The target is a winged helix-turn-helix transcriptional regulator.

Target sequence: MISLIGFPLPNPSMIVDGYCNMRVVAVKELPVIRERGVCCELPRVNGDWAEIRAALLKALADPTRLTMVASLWKAAAPICICDFTAGLGLTQPTISHHMAKLKEAGVVQSEKRGIWVYYRLRDKLPTETRKLLSQLID

Starting binder sequence: GFEEMLEGGGFSPEFRQQMREMRQAMIDPVREFKRDVRERGLSEEQQEFRRRQMKRMAREFNQKMEEERERVMRQQ

This is the structural model for those sequences.
Amino acid sequence: MISLIGFPLPNPSMIVDGYCNMRVVAVKELPVIRERGVCCELPRVNGDWAEIRAALLKALADPTRLTMVASLWKAAAPICICDFTAGLGLTQPTISHHMAKLKEAGVVQSEKRGIWVYYRLRDKLPTETRKLLSQLID
Amino acid sequence: GFEEMLEGGGFSPEFRQQMREMRQAMIDPVREFKRDVRERGLSEEQQEFRRRQMKRMAREFNQKMEEERERVMRQQ
């Protein structure tokens, strides 16, 4: 028996997973039927999950900051603030401003080498941050 | 060599310390580059980027030294 839209046949254990108002139904019905007046509990999401990820995404949601991060990713080495000013055509205060936002989000860190200020990706990026950056840049 | 030239140039103690810090800061990137080429296998693009950074650091060092030498000579 083939469903009208190729939907796999549910088994009883799959039907009871995580959805209120879902009834065990014959194979010809679509899942997730909501009765009027009955609300489902949302799937549990850690309270900090969204805040942490939104802060990261907000820091990256700027063409300049995304370019700066991509440069660090591809160079695989620290980059001096002066290379950023020259490459982006921005002033040092403007570069520092953007880097501060990336630093607050845990993406980059700074290092002073003599009189030079260098930026690099943070040494211990969370695995999820590294995966996101890889998807955006590679 | 470097210390003798720096001590004999009529430079302020503050300038001399700054130049020592810059010189030291230039050594580590060279050492890191050689290690990374040997151990990580950098692409040609990555190697050229490292070389440009090191060359720029050297130019800034030399320019700063020359500017201060000229300043000291004008005060004589």
């Amino acid at each position: 028996m083939i469903s009208l839209i190729g939907f796999p046949l549910p088994n009883p254990s799959m039907i009871v997973d995580g959805y209120c108002n879902m009834r065990v139904v014959a194979v010809k019905e679509l899942p997730v039927i909501r009765e009027r007046g009955v609300c489902c509990e949302l799937p549990r999401v850690n309270g900090d999950w969204a805040e942490i990820r939104a802060a990261l995404l907000k820091a990256l949601a700027d063409p300049t900051r995304l370019t700066m991060v991509a440069s660090l990713w591809k160079a695989a080495a620290p980059i001096c603030i002066c290379d950023f000013t020259a490459g982006l055509g921005l002033t040092q205060p403007t570069i520092s401003h953007h880097m501060a936002k990336l630093k607050e989000a845990g993406v980059v860190q700074s290092e002073k080498r003599g009189i030079w200020v260098y930026y690099r990706l943070r040494d211990k990026l969370p695995t999820e941050t590294r995966k996101l950056l890889s998807q955006l840049i590679d | 060599g470097f210390e003798e030239m720096l001590e004999g140039g009529g430079f302020s103690p503050e300038f001399r310390q700054q130049m020592r810090e810059m010189r030291q800061a230039m050594i580590d990137p060279v050492r890191e580059f050689k290690r990374d080429v040997r151990e990580r296998g950098l692409s040609e693009e990555q190697q050229e980027f490292r070389r440009r950074q090191m060359k720029r650091m050297a130019r800034e060092f030399n320019q700063k030294m020359e500017e201060e030498r000229e300043r000291v000579m004008r005060q004589q």

Every structure and change in binding described here is a computational prediction, not an experimental observation.

## Candidate 1

Where p.Gln18Leu/p.Met22Val/p.Ala25Asn is introduced, the binder's predicted affinity slips. In the starting design, which is the current lead, all three positions lie on helix 2: Gln18 rests against target Ile115, Met22 against Ile115 and Trp116, and Ala25 against Arg113 and Trp116. Valine shortens the reach of position 22, while asparagine may crowd position 25. The variant has no reliable modelled pose, so these explanations remain inferences.

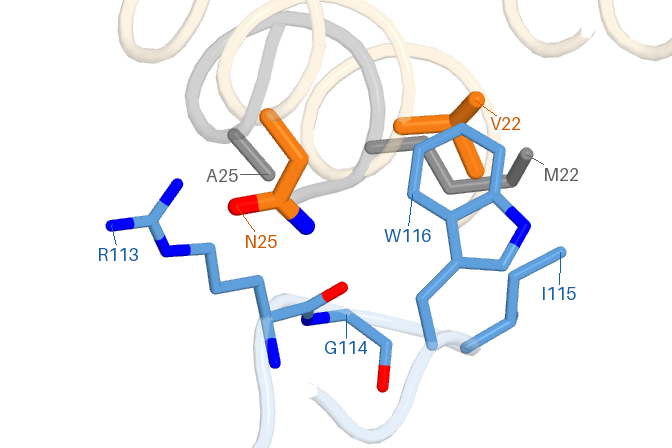
Binder mutations p.Ala25Asn/p.Met22Val beside target Arg113, Ile115 and Trp116, with old side chains gray, new ones orange and target residues blue. Throughout, dashed lines are the polar contacts of just the one model drawn; the text counts only contacts that most of the models share.

## Candidate 2

As a variant of the current lead, p.Gln18Asn/p.Gln46Pro/p.Phe49Tyr is a weaker predicted binder. On the lead's helix 3, Gln46 hydrogen-bonds to the backbone of target Lys74, and Phe49 lies against target Ala75 and Ile79. Proline cannot donate that bond and may distort the helix, although the shorter side chain at 18 or the added hydroxyl at 49 could also matter. The model cannot place this variant with confidence.

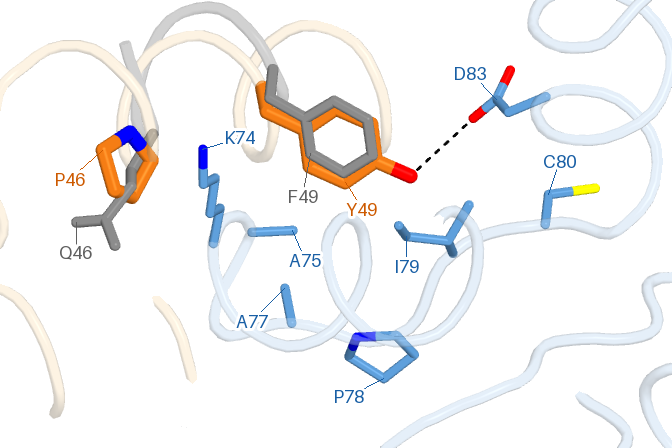
Binder mutations p.Phe49Tyr/p.Gln46Pro near target Lys74, Ala75 and Ile79.

## Candidate 3

Per the model, binding after p.Glu21Asn/p.Arg40Glu/p.Phe49Leu moves downward from the current lead. Binder Glu21 only grazes target Gly114, but Arg40 donates a hydrogen bond to the backbone of target Ala76, a job glutamate cannot do. Leucine also offers less surface than Phe49. Either loss could contribute, and no dependable pose emerges to distinguish them.

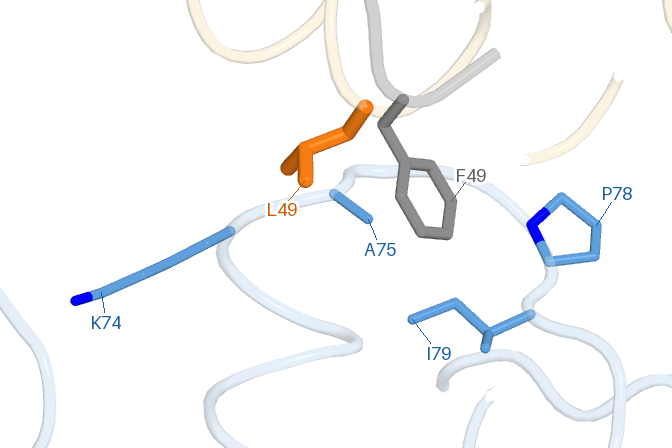
Binder mutation p.Phe49Leu beside target Ala75 and Ile79.

## Candidate 4

With p.Pro29Glu/p.Glu32Arg/p.Phe49Arg, computed affinity falls. In the current lead, Pro29 sits at the fringe of target Arg113, and Glu32 forms a salt bridge with that arginine. Reversing the charge at 32 would turn attraction into repulsion, while arginine at 49 brings charge to a nonpolar patch. The variant's position on the target is uncertain.

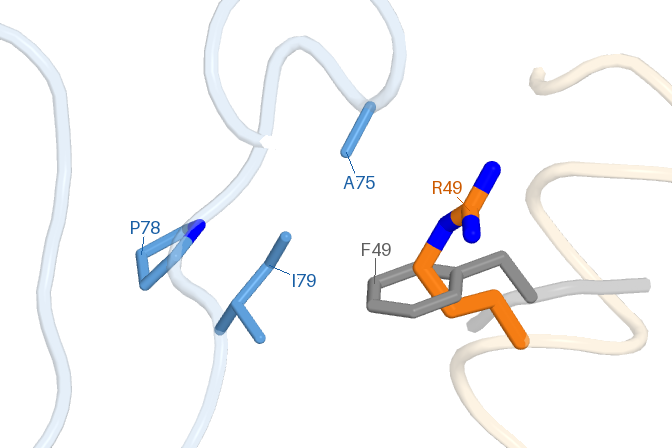
Binder mutation p.Phe49Arg near target Ala75, Pro78 and Ile79.

## Candidate 5

The variant p.Met26Ala/p.Glu32Gln/p.Arg40Gln is expected to bind more weakly than the current lead. Binder Met26 leans on the indole ring of target Trp116, which alanine probably cannot reach. The glutamines can still form hydrogen bonds, but one removes the charge paired with target Arg113 and the other shortens the reach toward target Ala76. No convincing complex is predicted.

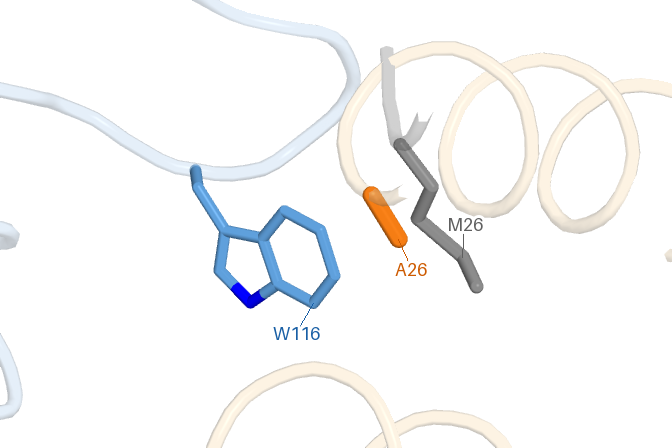
Binder mutation p.Met26Ala beside target Trp116.

## Candidate 6

In the model, p.Phe49Tyr/p.Arg50Leu/p.Arg56Trp sends binding downward relative to the current lead. Binder Arg50 rests on target Ala77. Arg56 does double duty, lying along target Cys80 and Cys82 while its charged tip pairs with target Asp83. Tryptophan supplies bulk but cannot make that salt bridge. With three mutations and no trustworthy pose, this is only one possible cause.

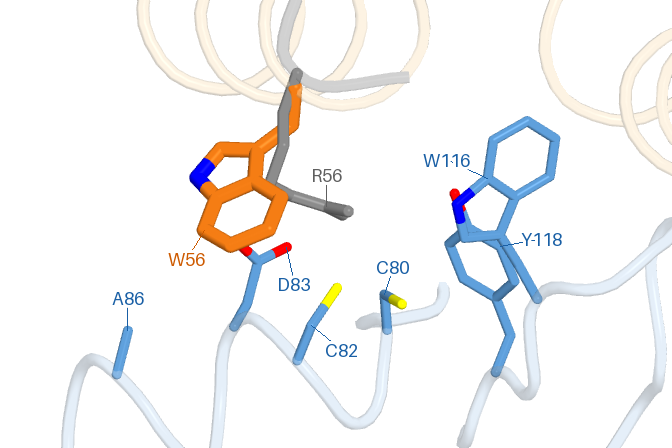
Binder mutation p.Arg56Trp, overlaid on the earlier design's pose, near target Cys80, Cys82 and Asp83.

## Candidate 7

Where p.Gln18Arg/p.Met22Ala/p.Phe49Leu is made, predicted affinity drops and the binding arrangement becomes unclear. Alanine removes most of the side chain that spans target Ile115 and Trp116 in the current lead, and arginine puts a charge beside Ile115. With Phe49 also trimmed, both contacting helices plausibly lose nonpolar packing.

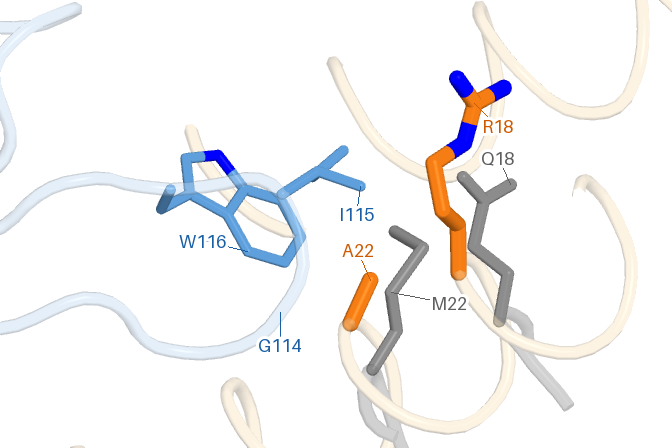
Binder mutations p.Met22Ala/p.Gln18Arg beside target Gly114, Ile115 and Trp116.

## Candidate 8

Compared with the current lead, p.Glu21Thr/p.Met26Leu/p.Arg56Ile is a poorer predicted binder. Position 21 has little contact to lose. Leucine keeps position 26 hydrophobic, though its branched shape may fit target Trp116 differently, and isoleucine gives up the salt bridge to target Asp83. The model settles on no firm pose that could separate these effects.

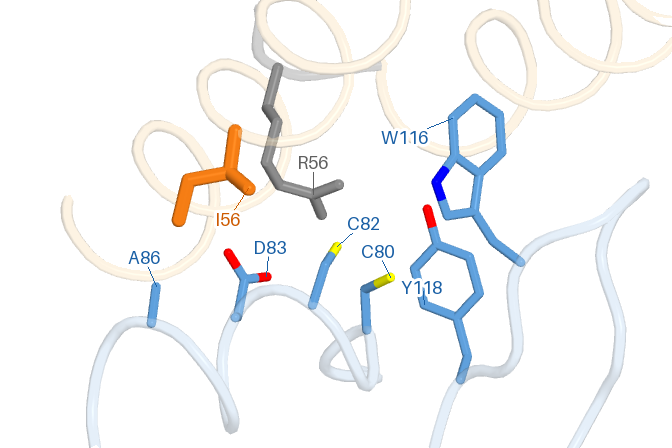
Binder mutation p.Arg56Ile near target Cys80, Cys82 and Asp83.

## Candidate 9

Modelled binding after p.Met22Gln/p.Gln46Ile/p.Arg56Tyr moves below that of the current lead. Glutamine brings a polar amide to target Ile115 and Trp116, while isoleucine removes the amide that bonds to the backbone of target Lys74. Tyrosine has no positive charge for target Asp83. Each is a plausible mismatch, but the variant's placement is unresolved.

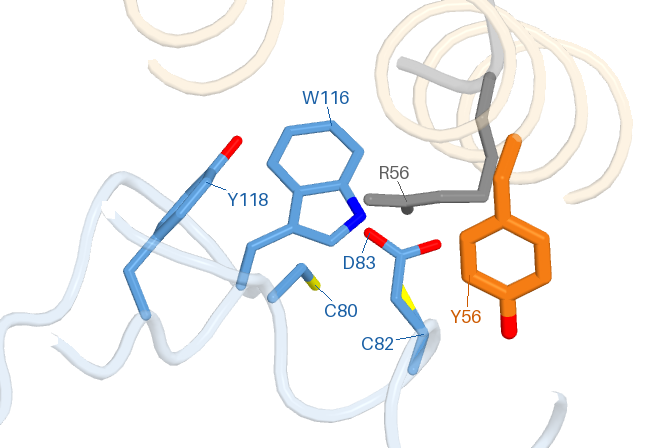
Binder mutation p.Arg56Tyr near target Cys82, Asp83 and Tyr118.

## Candidate 10

With p.Ala25Val/p.Phe49Tyr/p.Gln53Met, the binder's expected affinity declines. In the current lead, Gln53 hydrogen-bonds to the backbone of target Pro78, and methionine has no donor for that carbonyl. Valine and tyrosine enlarge side chains that already touch the target, so crowding is also possible. The predicted complex is too uncertain to tell.

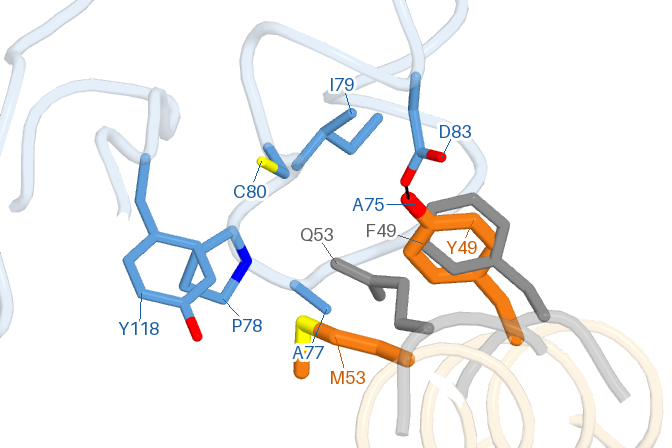
Binder mutations p.Phe49Tyr/p.Gln53Met around target Ala75, Pro78 and Ile79.

## Candidate 11

As a variant of the current lead, p.Met22Phe/p.Gln46Leu/p.Gln53Glu is predicted to bind less well, with no secure pose. Both binder glutamines normally bond to the target's backbone, and neither replacement can donate to a carbonyl, even though glutamate has nearly glutamine's shape. A rigid ring at 22 may also follow target Ile115 and Trp116 less closely than flexible methionine.

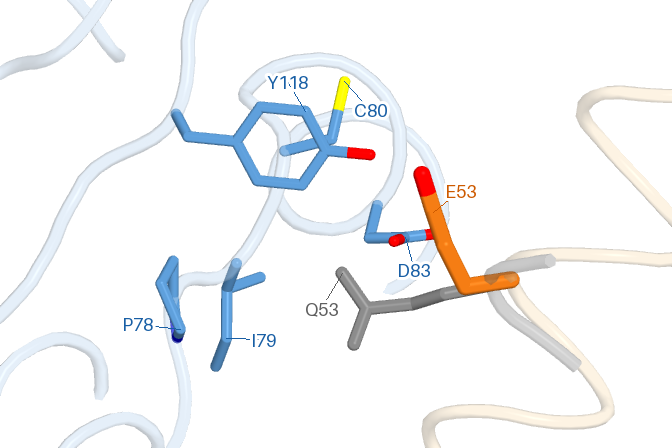
Binder mutation p.Gln53Glu, superimposed on the earlier design's pose, near target Pro78, Ile79 and Asp83.

## Candidate 12

Per the model, p.Glu32Leu/p.Arg50Tyr/p.Arg56Val shifts binding downward from the current lead. Tyrosine offers a ring where Arg50 meets target Ala77, while leucine and valine remove the charges that pair with target Arg113 and Asp83. Losing those salt bridges could explain the result, but the model yields no credible arrangement to check.

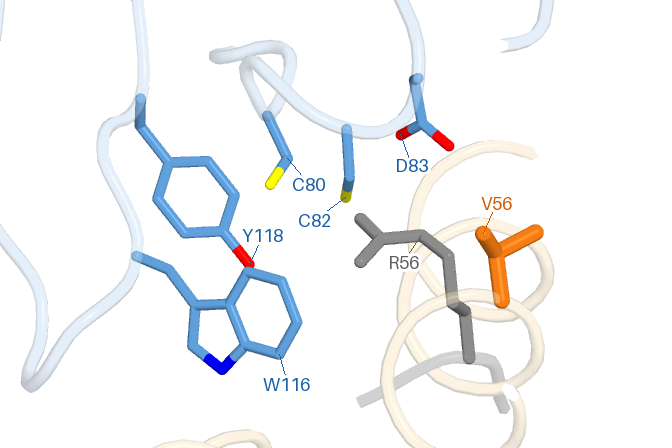
Binder mutation p.Arg56Val near target Cys80, Cys82 and Asp83.

## Candidate 13

Where p.Glu32Arg/p.Gln53Met/p.Glu60Lys is introduced, computed affinity slips. The current lead's Glu60 lies against target Trp116 and hydrogen-bonds to it, presumably accepting from the indole NH, which lysine cannot do. The other mutations put like charges together at target Arg113 and remove the donor for target Pro78. The docking is again doubtful, and the starting design remains the lead.

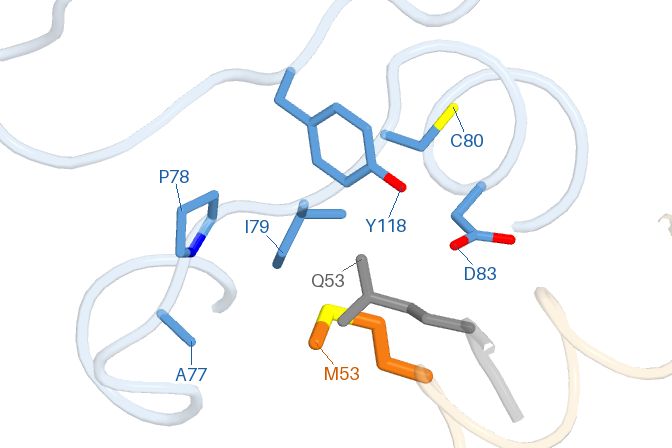
Binder mutation p.Gln53Met near target Pro78, Ile79 and Tyr118.

## Candidate 14

As a variant of the current lead, p.Pro29Met/p.Arg50Tyr/p.Glu60Asp is a far stronger predicted binder. Where Pro29 only brushed target Arg113, Met29 packs against target Tyr118. Replacing a proline may also steady helix 2. Tyr50 covers target Pro78 as well as Ala77, and the shorter Asp60 keeps both the packing and the hydrogen bond with target Trp116. Elsewhere, binder Glu32 gains a salt bridge to target Arg120, and Phe49 reaches target Ala77.

Broader nonpolar contact with the polar links preserved is a reasonable explanation, though no mutation is isolated. Tyr50 also appeared in candidate 12, so it does not guarantee a gain. All three mutations carry forward into the new lead.

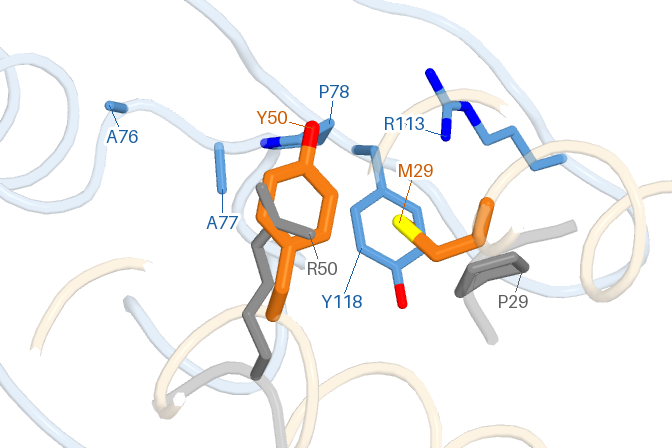
Binder mutations p.Arg50Tyr/p.Pro29Met near target Ala77, Pro78, Arg113 and Tyr118.

## Candidate 15

Per the model, binding after p.Tyr50Trp/p.Arg56Met/p.Met57Phe moves sharply downward from the current lead. In that lead, Arg56 hydrogen-bonds to target Tyr118 besides pairing with Asp83, and methionine can replace neither interaction. Met57 nestles against target Trp116 and Tyr118, while Tyr50 covers Ala77 and Pro78. Bulkier side chains may overfill these sites, but no reliable pose is available to show it.

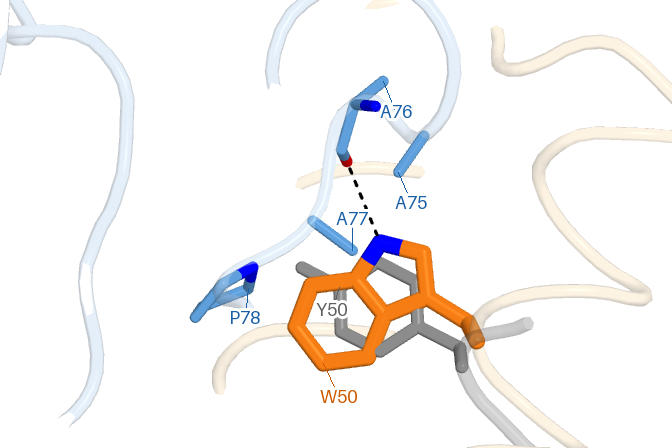
Binder mutation p.Tyr50Trp beside target Ala77 and Pro78.

## Candidate 16

Where p.Gln18Leu/p.Gln24Asp/p.Lys64Gln is made, the binder's predicted affinity climbs. Leu18 contacts target Gly114 as well as Ile115, a suitable setting for a nonpolar side chain. Gln64 packs against Ile115, which Lys64 hardly reached. Asp24 just brushes target Arg113, whereas Gln24 had no steady contact. Binder Glu21 now lies against target Arg113 and Gly114, and the salt bridge to Arg113 passes from binder Glu32 to Asp28.

The gain may reflect a closer fit around this target loop, but the three mutations share the credit. Leu18 was also in candidate 1, which suggests that its companions or the earlier background account for that loss. This variant becomes the current lead, with all three mutations kept.

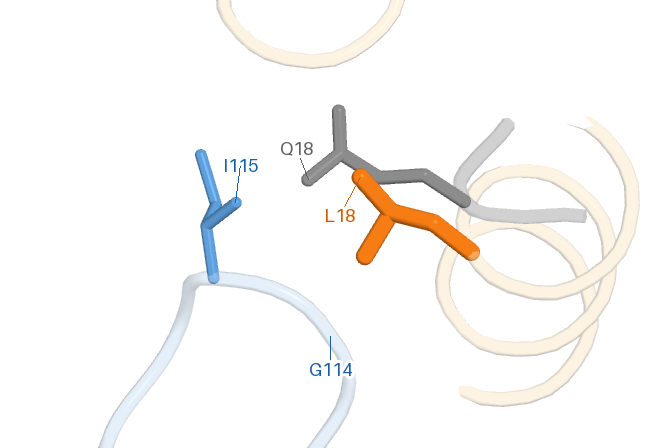
Binder mutation p.Gln18Leu beside target Gly114 and Ile115.

## Candidate 17

Measured against the current lead in the model, p.Asp24Gln/p.Met29Glu/p.Asp60Gln is a far weaker predicted binder. Glutamate puts a charge where Met29 now packs against target Pro78 and Tyr118. The glutamines remove negative charges beside target Arg113 and Trp116, possibly weakening the hydrogen bond from position 60. The variant has no well-defined pose, so the cause stays open and the lead is unchanged.

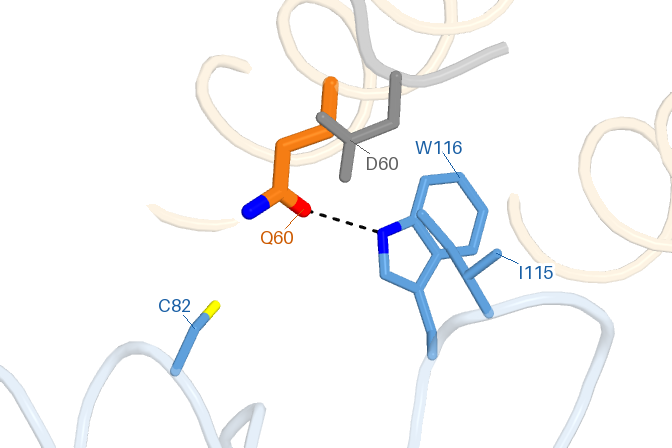
Binder mutation p.Asp60Gln near target Cys82, Ile115 and Trp116.

## The final design

Candidate 16 is the best design overall, with a confidently modelled interface and far stronger predicted binding than the start. It carries p.Gln18Leu/p.Gln24Asp/p.Pro29Met/p.Arg50Tyr/p.Glu60Asp/p.Lys64Gln.

Final binder sequence: GFEEMLEGGGFSPEFRQLMREMRDAMIDMVREFKRDVRERGLSEEQQEFYRRQMKRMARDFNQQMEEERERVMRQQ

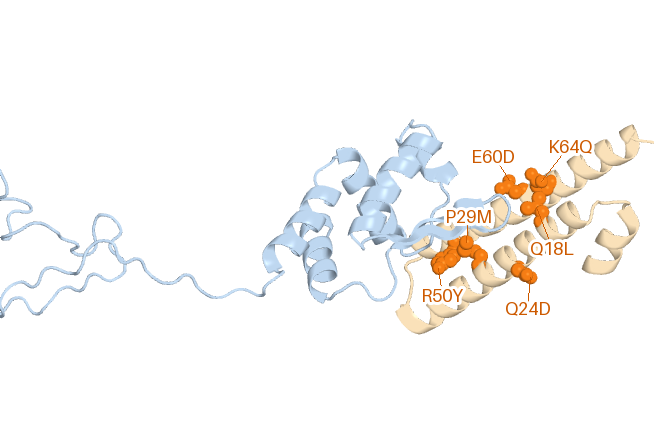
The whole final complex, with the target pale blue, the binder pale orange and side chains that differ from the start as orange spheres.

## What this target wants from a binder

The predictions favor nonpolar coverage of two target patches. Around target Ile115, Trp116 and Tyr118, the binder uses leucine at 18, methionines at 22, 26, 29 and 57, and a small alanine at 25, with neutral Gln64 at the edge. Across target Ala75 to Ile79, it uses the aromatic rings of Phe49 and Tyr50.

They also favor well-matched polar partners. Binder Arg40, Gln46 and Gln53 supply hydrogen-bond donors for the target backbone at Ala76, Lys74 and Pro78, respectively. Acidic residues at binder positions 28 and 32 pair with target Arg113 and Arg120, and Glu21 bonds to the backbone of target Gly114. Binder Arg56 pairs with target Asp83, and a carboxylate at 60, aspartate in the best design, bonds to target Trp116.

The predictions argue against removing those donors, neutralizing or reversing the paired charges, replacing Met22 or Phe49, and putting glutamate at 29 or proline at 46. Because every candidate changes three residues at once, these preferences are inferences from combinations rather than tests of single positions.